The target is a HicB-like antitoxin of toxin-antitoxin system domain-containing protein.

Target sequence: MKRRYPAIIDREGAVFGIHFPDFPGCVSVGSSVEEAIDNGAEALSGHIALMTADRDPLPAATPLERIERDPEIDIVLATLVEVVVPGPVKRINVTLDESLIEEIDAVAKNRSGFLANAARAALGRHRKEA

Starting nanobody, numbered sequentially along the chain: DVQLVESGGGLVHPGGSLRLSCAASGRTSSILVMGWFRQAPGKDREFVAAIIWINGRTYYADSVQGRFTISRDNDKNSVYLQMNSLKPEDTAVYYCAAMKRGFNVYIEGAYDYWGRGTQVTVSS

A model of the two together, with the target as the first chain:
């Protein structure tokens, strides 16, 4: 499942910092805005994975327009950062053509993983075609 | 492959001041955050302060906000903790710590490298 959280990018000299108002203390930096966003997304994903492992509820995302300004921070950009939140898994039973199962097993180390990836790809194509 | 060495601990009276130092050596180019934690006898180790190495942004525990100041000297690969208006409850072993990757500065488990600690005692 994907969620979007606001991020604030600031500048100090030649360095860009990033932090997340909904996740106090979650920080990173970069030498450009784009790098700071990439590094920040990685830091946020790790923080969310830890919270999920600890069964801590994730905070609701604060809308960008409701972010409170800190007058001591020179904000360069406020934006949304998308992260993947680990979802619950369920065991399901499926019926597939036997020759298709053999084709999957010939190329995949993990049948369930192959099917999950294929389903995600198909859903992605469906959204783009809509 | 990063070594952290604290210094500057000691005994002071309530209301006094101390300055702790932490020198980093080894592969220090990978450090993102430097921080201070403390552990009082019989208690869990707790966050005190942190500084982002490259941009100098600082973070403090509520209990020390306004009394403690963390700072850095990039040329000496060192961080400092200026502790003012010291109270008996500040008595603890103070540990320097370093974090390689972005994560949450308040979380002890995010820090990859730790010093041996320096004792601070605030007593009459």
């Amino acid at each position: 499942m994907k969620r979007r959280y606001p991020a604030i990018i600031d500048r100090e000299g030649a360095v860009f910092g990033i932090h997340f108002p909904d996740f106090p203390g979650c920080v990173s930096v970069g030498s450009s805005v784009e790098e700071a966003i990439d590094n920040g997304a990685e830091a946020l994903s790790g923080h969310i994975a830890l919270m999920t492992a600890d069964r801590d509820p994730l905070p609701a995302a604060t809308p960008l327009e409701r972010i409170e300004r800190d007058p001591e921070i020179d904000i360069v950009l406020a934006t949304l950062v998308e992260v993947v939140v680990p979802g619950p898994v369920k065991r399901i039973n499926v019926t597939l053509d036997e020759s298709l199962i053999e084709e999957i097993d010939a190329v995949a180390k993990n049948r369930s993983g192959f099917l999950a990836n294929a389903a995600r790809a198909a859903l992605g194509r469906h959204r783009k075609e809509a | 492959d990063v070594q952290l060495v604290e210094s500057g601990g000691g005994l002071v009276h309530p209301g006094g001041s101390l300055r702790l130092s932490c020198a980093a050596s080894g592969r220090t180019s990978s450090i993102l955050v430097m921080g201070w934690f403390r552990q009082a006898p019989g208690k869990d180790r707790e966050f005190v302060a942190a500084i982002i190495w490259i941009n100098g942004r600082t973070y403090y525990a509520d209990s020390v906000q306004g009394r403690f100041t963390i700072s850095r000297d990039n040329d000496k690969n060192s961080v400092y903790l200026q502790m003012n208006s010291l109270k008996p409850e500040d008595t603890a072993v103070y540990y320097c710590a370093a974090m390689k990757r972005g994560f949450n500065v308040y979380i002890e488990g995010a820090y990859d490298y730790w010093g041996r600690g320096t004792q601070v005692t605030v007593s009459s």

Every structure and effect described here is a computer prediction, and none has been confirmed by experiment.

The first mutant is I52V+Y106R. The binder's Ile52, in CDR2, rests on target Val27, while Tyr106, in CDR3, lies against the target's loop residues Pro24 and Gly25. The pair is expected to help, and it becomes the template for further mutations. Val52 keeps the Val27 contact, but Arg106 only grazes Pro24. Elsewhere, binder Tyr59 meets Pro24, binder Asn104 reaches target Cys26, and binder Arg57 forms a salt bridge with target Asp70. The gain may come from this wider settling, though neither mutation can be credited alone.

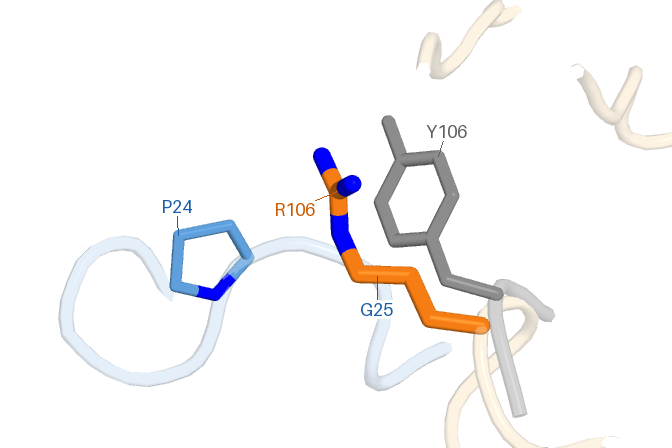
Y106R beside target Pro24 and Gly25, with the old side chain gray, the new one orange and target residues blue. Throughout, dashed lines are the polar contacts of just the one model drawn; the discussion ignores those that don't recur across predictions.

Next is I54S+K100L. In CDR2, Ile54 touches target Glu12, Val15 and Val29, whereas Lys100 in CDR3 has no stable partner on the target. This combination is expected to help, so both mutations join the template. Ser54 retains only Val15, and Leu100 stays out of contact. Binder Leu32 picks up target Ser28, and binder Asn104 lets go of Cys26. A small polar residue may suit the spot near acidic Glu12, but the contacts offer no clear explanation.

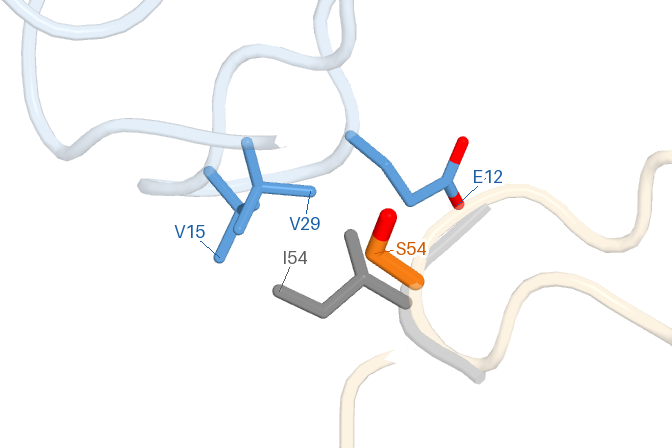
I54S with target Glu12, Val15 and Val29.

S29F puts an aromatic ring in CDR1, where Ser29 makes no lasting contact with the target. It is expected to make little difference, and the template keeps serine. Although binder Asn104 regains target Cys26, Phe29 finds no partner, probably because it lies too far away.

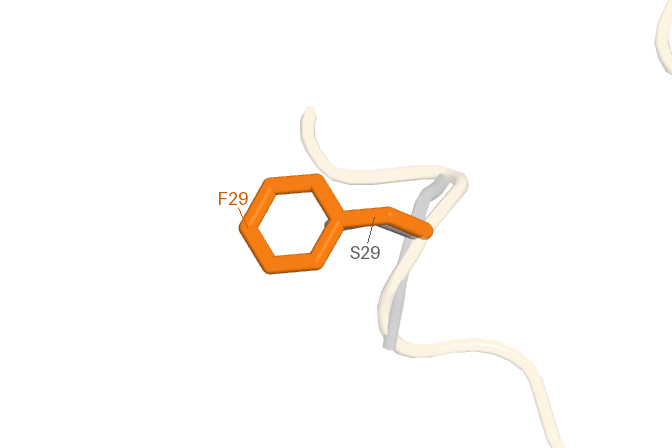
S29F, with the old binder laid onto the new pose and no target residue near enough to draw.

V33A trims a CDR1 valine that only brushes target Val27. The mutation is expected to help and is carried forward. Ala33 has no regular target contact, while binder Asn104 again meets target Cys26. The benefit may be indirect, with a smaller side chain leaving nearby loops room to settle.

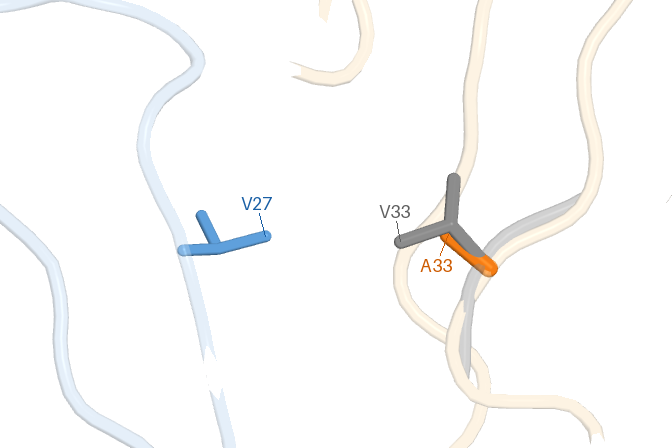
V33A beside target Val27.

In CDR3, N104F replaces an asparagine that hydrogen-bonds to the backbone of target Pro24 and nestles against Gly25, Cys26 and His47. This is expected to hurt badly. Phe104 touches Pro24, Gly25 and His47, and new contacts appear elsewhere, including a salt bridge from binder Arg72 to target Glu12. The ring cannot supply the hydrogen bond, however, and that loss probably outweighs the additions.

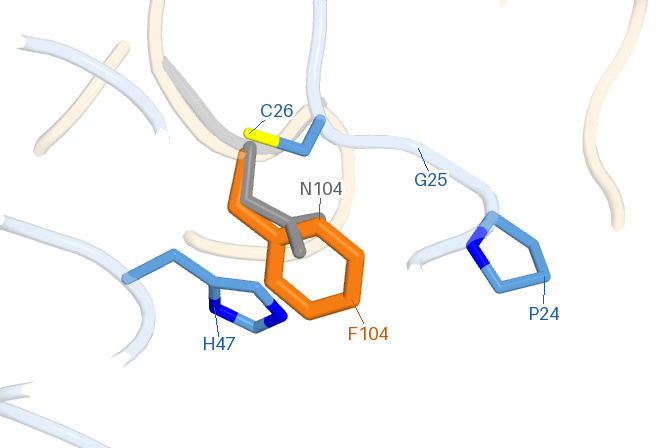
N104F with target Pro24, Gly25, Cys26 and His47, the old binder laid onto the new pose.

L32F+S54G alters two residues facing the target's strands: Leu32 in CDR1 sits on Ser28 and Val29, and Ser54 on Val15. Together the mutations are expected to hurt a great deal. Phe32 extends to target Val27, which binder Val52 no longer touches, and Gly54 hardly reaches Val15. Binder Asn55 loses its hydrogen bond to target Asp10, which pairs with binder Arg57 instead. The larger ring may displace CDR2, or glycine may loosen it; this mutant cannot separate the two.

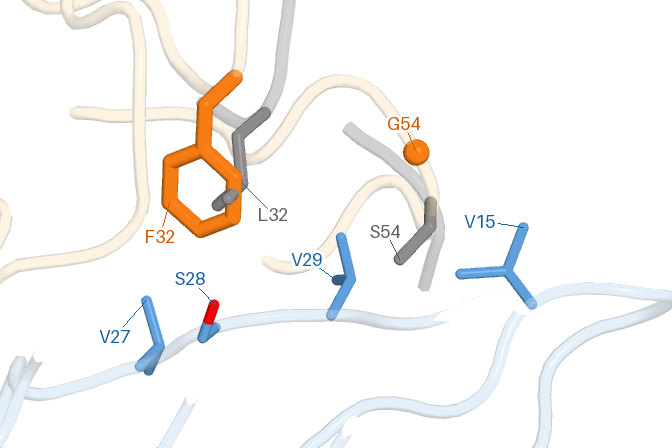
L32F+S54G with target Val15, Val27, Ser28 and Val29.

F103S removes a CDR3 ring that leans on the target's helix at Gly46, His47 and Leu50. The backbone of Phe103 also hydrogen-bonds to that of target Val27. The expected effect is roughly neutral, and the template stays as it is. Ser103 gives up the helix contacts, and binder Ile107 loses Leu50, but the backbone bond survives. That suggests the main chain matters more here than the ring.

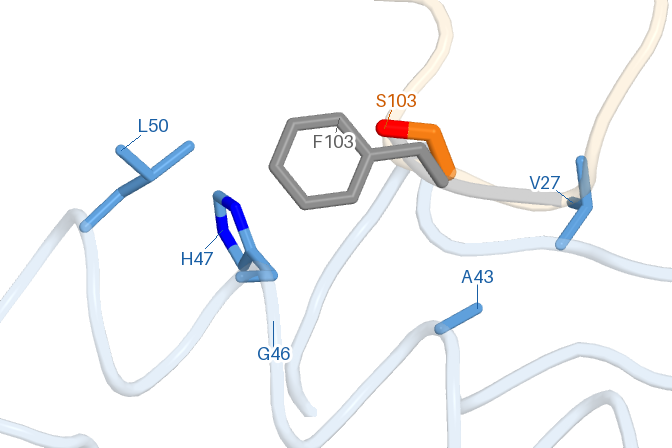
F103S with target Val27, Ala43, Gly46, His47 and Leu50.

N104D+R106E brings acidic side chains into CDR3. In the current template, Asn104 and Arg106 both hydrogen-bond to the backbone of target Pro24. The swap is expected to hurt severely. Asp104 stays against target Gly25 and hydrogen-bonds to His47, while Glu106 falls out of contact. Both bonds to Pro24 vanish, plausibly because a backbone carbonyl needs a hydrogen donor, which a charged carboxylate lacks.

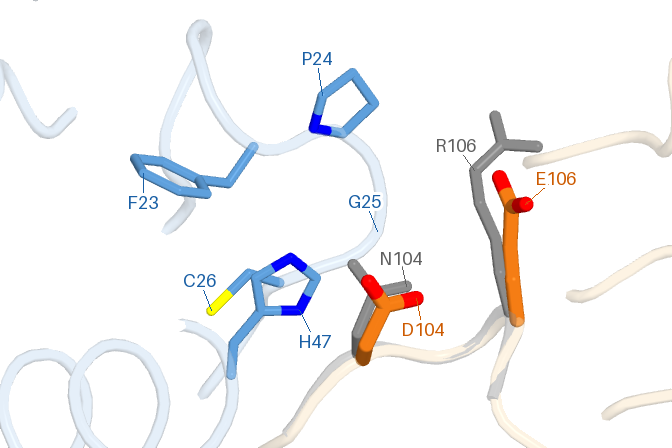
N104D+R106E with target Phe23, Pro24, Gly25, Cys26 and His47.

V105Y enlarges a CDR3 valine that lies against target Gly25 and shares a backbone hydrogen bond with it. Tyrosine is expected to hurt greatly. The mutant cannot be placed reliably on the target, so its contacts are unknown. One possibility is that the ring does not fit where the two backbones approach so closely.

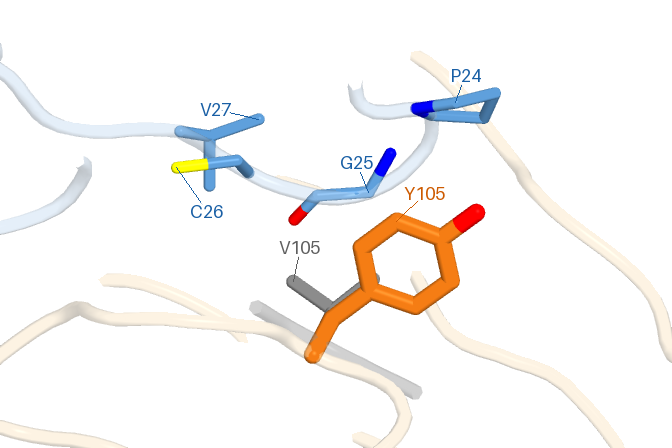
V105Y laid onto the earlier design's pose, with target Pro24, Gly25, Cys26 and Val27.

Also in CDR3, G102M+N104L replaces a glycine that skims target Val27, Ser28 and Ala43, along with the asparagine bonded to target Pro24. This mutant is expected to hurt the interface substantially, and no dependable arrangement of the complex emerges. Leucine cannot make asparagine's side-chain hydrogen bond, and methionine may crowd the target, so either could be responsible.

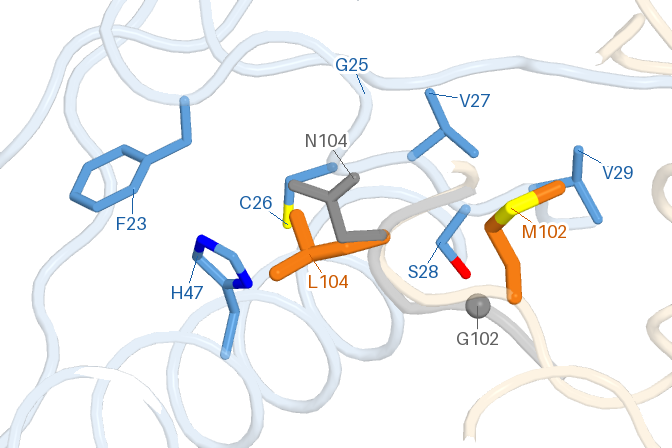
G102M+N104L laid onto the earlier design's pose, with target Phe23, Gly25 through Val29, and His47.

F103Q+V105T puts polar side chains on the two binder residues whose backbones pair with target Val27 and Gly25. It is expected to hurt considerably. Both backbone bonds persist, and Thr105 even adds a hydrogen bond to Gly25. But Gln103 leaves the helix, and binder Asn104 loses its Pro24 bond and its contacts with target Gly25 and Cys26. Disturbing the asparagine between the two mutations is a likely cause.

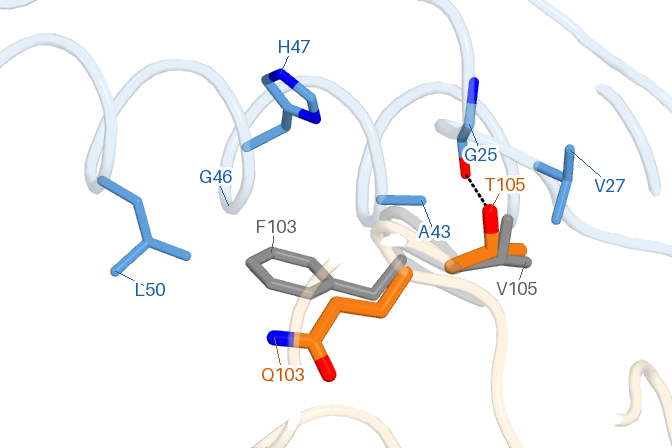
F103Q+V105T with target Gly25, Val27, Ala43, Gly46, His47 and Leu50.

V52L+N104M lengthens the binder valine on target Val27 and puts methionine in place of the asparagine bonded to target Pro24. These changes are expected to hurt sharply. Leu52 still touches Val27, and Met104 covers target Pro24, Gly25, Cys26 and His47 without the hydrogen bond. Binder Ile107 also slips off target Leu50. The missing bond fits the other results at position 104, although Leu52 may contribute.

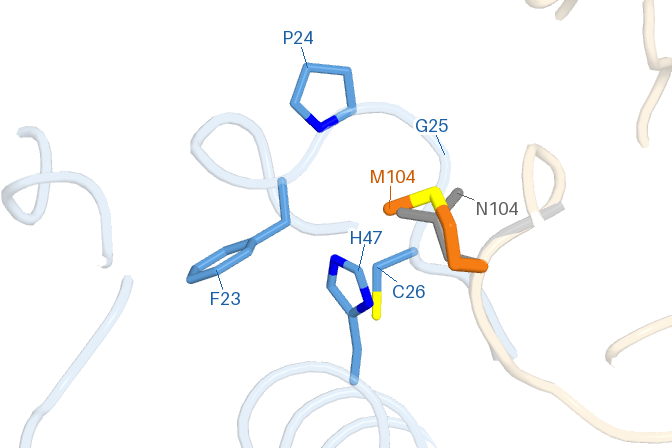
N104M with target Phe23, Pro24, Gly25, Cys26 and His47.

L32F now appears alone, replacing the leucine on target Ser28 and Val29 while binder Ser54 stays. By itself it is expected to hurt markedly. Phe32 again reaches target Val27, binder Val52 loses that contact, and binder Asn55 loses its bond to target Asp10. New salt bridges from binder Arg57 and Arg101 to target Asp10 and Glu42 do not compensate. The ring is enough to do the damage, perhaps by nudging CDR2 out of place.

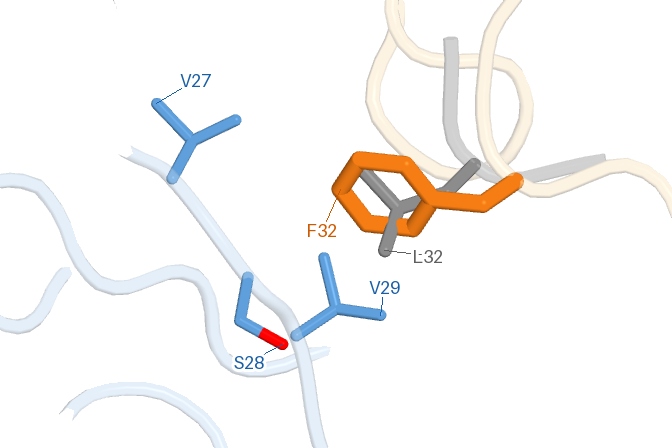
L32F with target Val27, Ser28 and Val29.

F103L+V105L keeps both positions hydrophobic, exchanging the ring on the target's helix and the valine on target Gly25 for leucines. The pair is expected to hurt a lot. The backbone bonds hold, but Leu103 touches only Gly46 on the helix, and Leu105 spreads onto target Val27. Since position 103 tolerates serine, suspicion falls on the longer side chain at 105, though it is not tested alone.

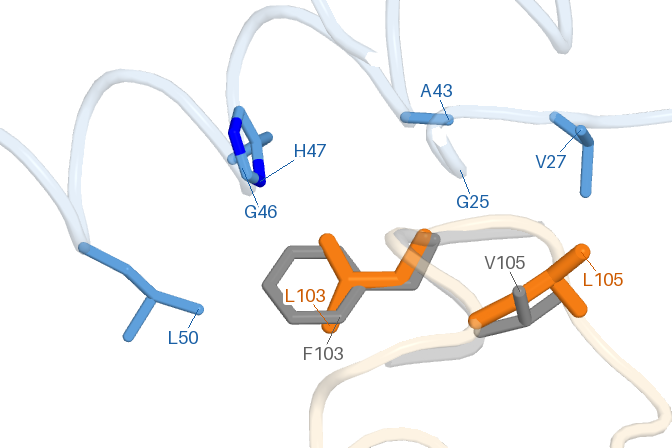
F103L+V105L with target Gly25, Val27, Ala43, Gly46, His47 and Leu50.

F103Y adds a hydroxyl to the binder ring resting on target Gly46, His47 and Leu50. No appreciable change is expected, so phenylalanine stays. Tyr103 keeps the backbone bond to target Val27 and gains a hydrogen bond to the Gly46 backbone, but loses Leu50, apparently an even trade.

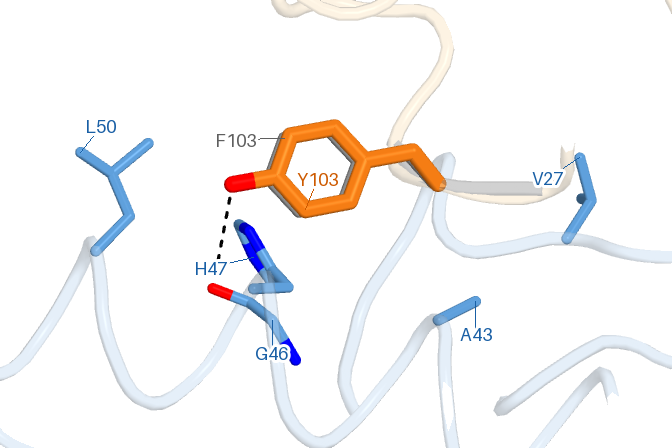
F103Y with target Val27, Ala43, Gly46, His47 and Leu50.

The best design overall carries V33A+I52V+I54S+K100L+Y106R. Together these mutations are expected to help greatly relative to the starting nanobody, and the interface is predicted with confidence.

Final sequence: DVQLVESGGGLVHPGGSLRLSCAASGRTSSILAMGWFRQAPGKDREFVAAIVWSNGRTYYADSVQGRFTISRDNDKNSVYLQMNSLKPEDTAVYYCAAMLRGFNVRIEGAYDYWGRGTQVTVSS

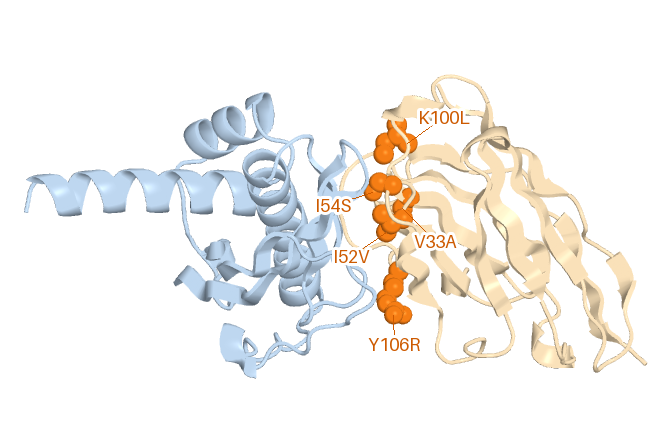
The final complex, with the target pale blue, the binder pale orange and side chains that differ from the start as orange spheres.

Against this target, the predictions favor a CDR3 that pairs backbone to backbone with target Val27 and Gly25 through binder positions 103 and 105. Between them they favor Asn104, a compact donor for the target's Pro24 backbone, supported by Arg106. Valine is preferred at 105, while 103 accepts phenylalanine, tyrosine or serine. Around this core, moderate aliphatic side chains suit the target: binder Leu32 on Ser28 and Val29, Val52 on Val27, and Ile107 on Leu50. The favored binder also has small residues at 33 and 54, with Asn55 bonded to target Asp10, Arg57 against His19, and Tyr59 over Pro24, Gly25 and Val27.

The predictions argue against aromatic bulk at binder positions 32, 104 and 105. With less certainty, because the mutations come in pairs, they also disfavor aliphatic residues at 104, acids at 104 and 106, and leucine or threonine at 105. Preserving the hydrogen bonds to the target's backbone appears more valuable than adding contacts around them.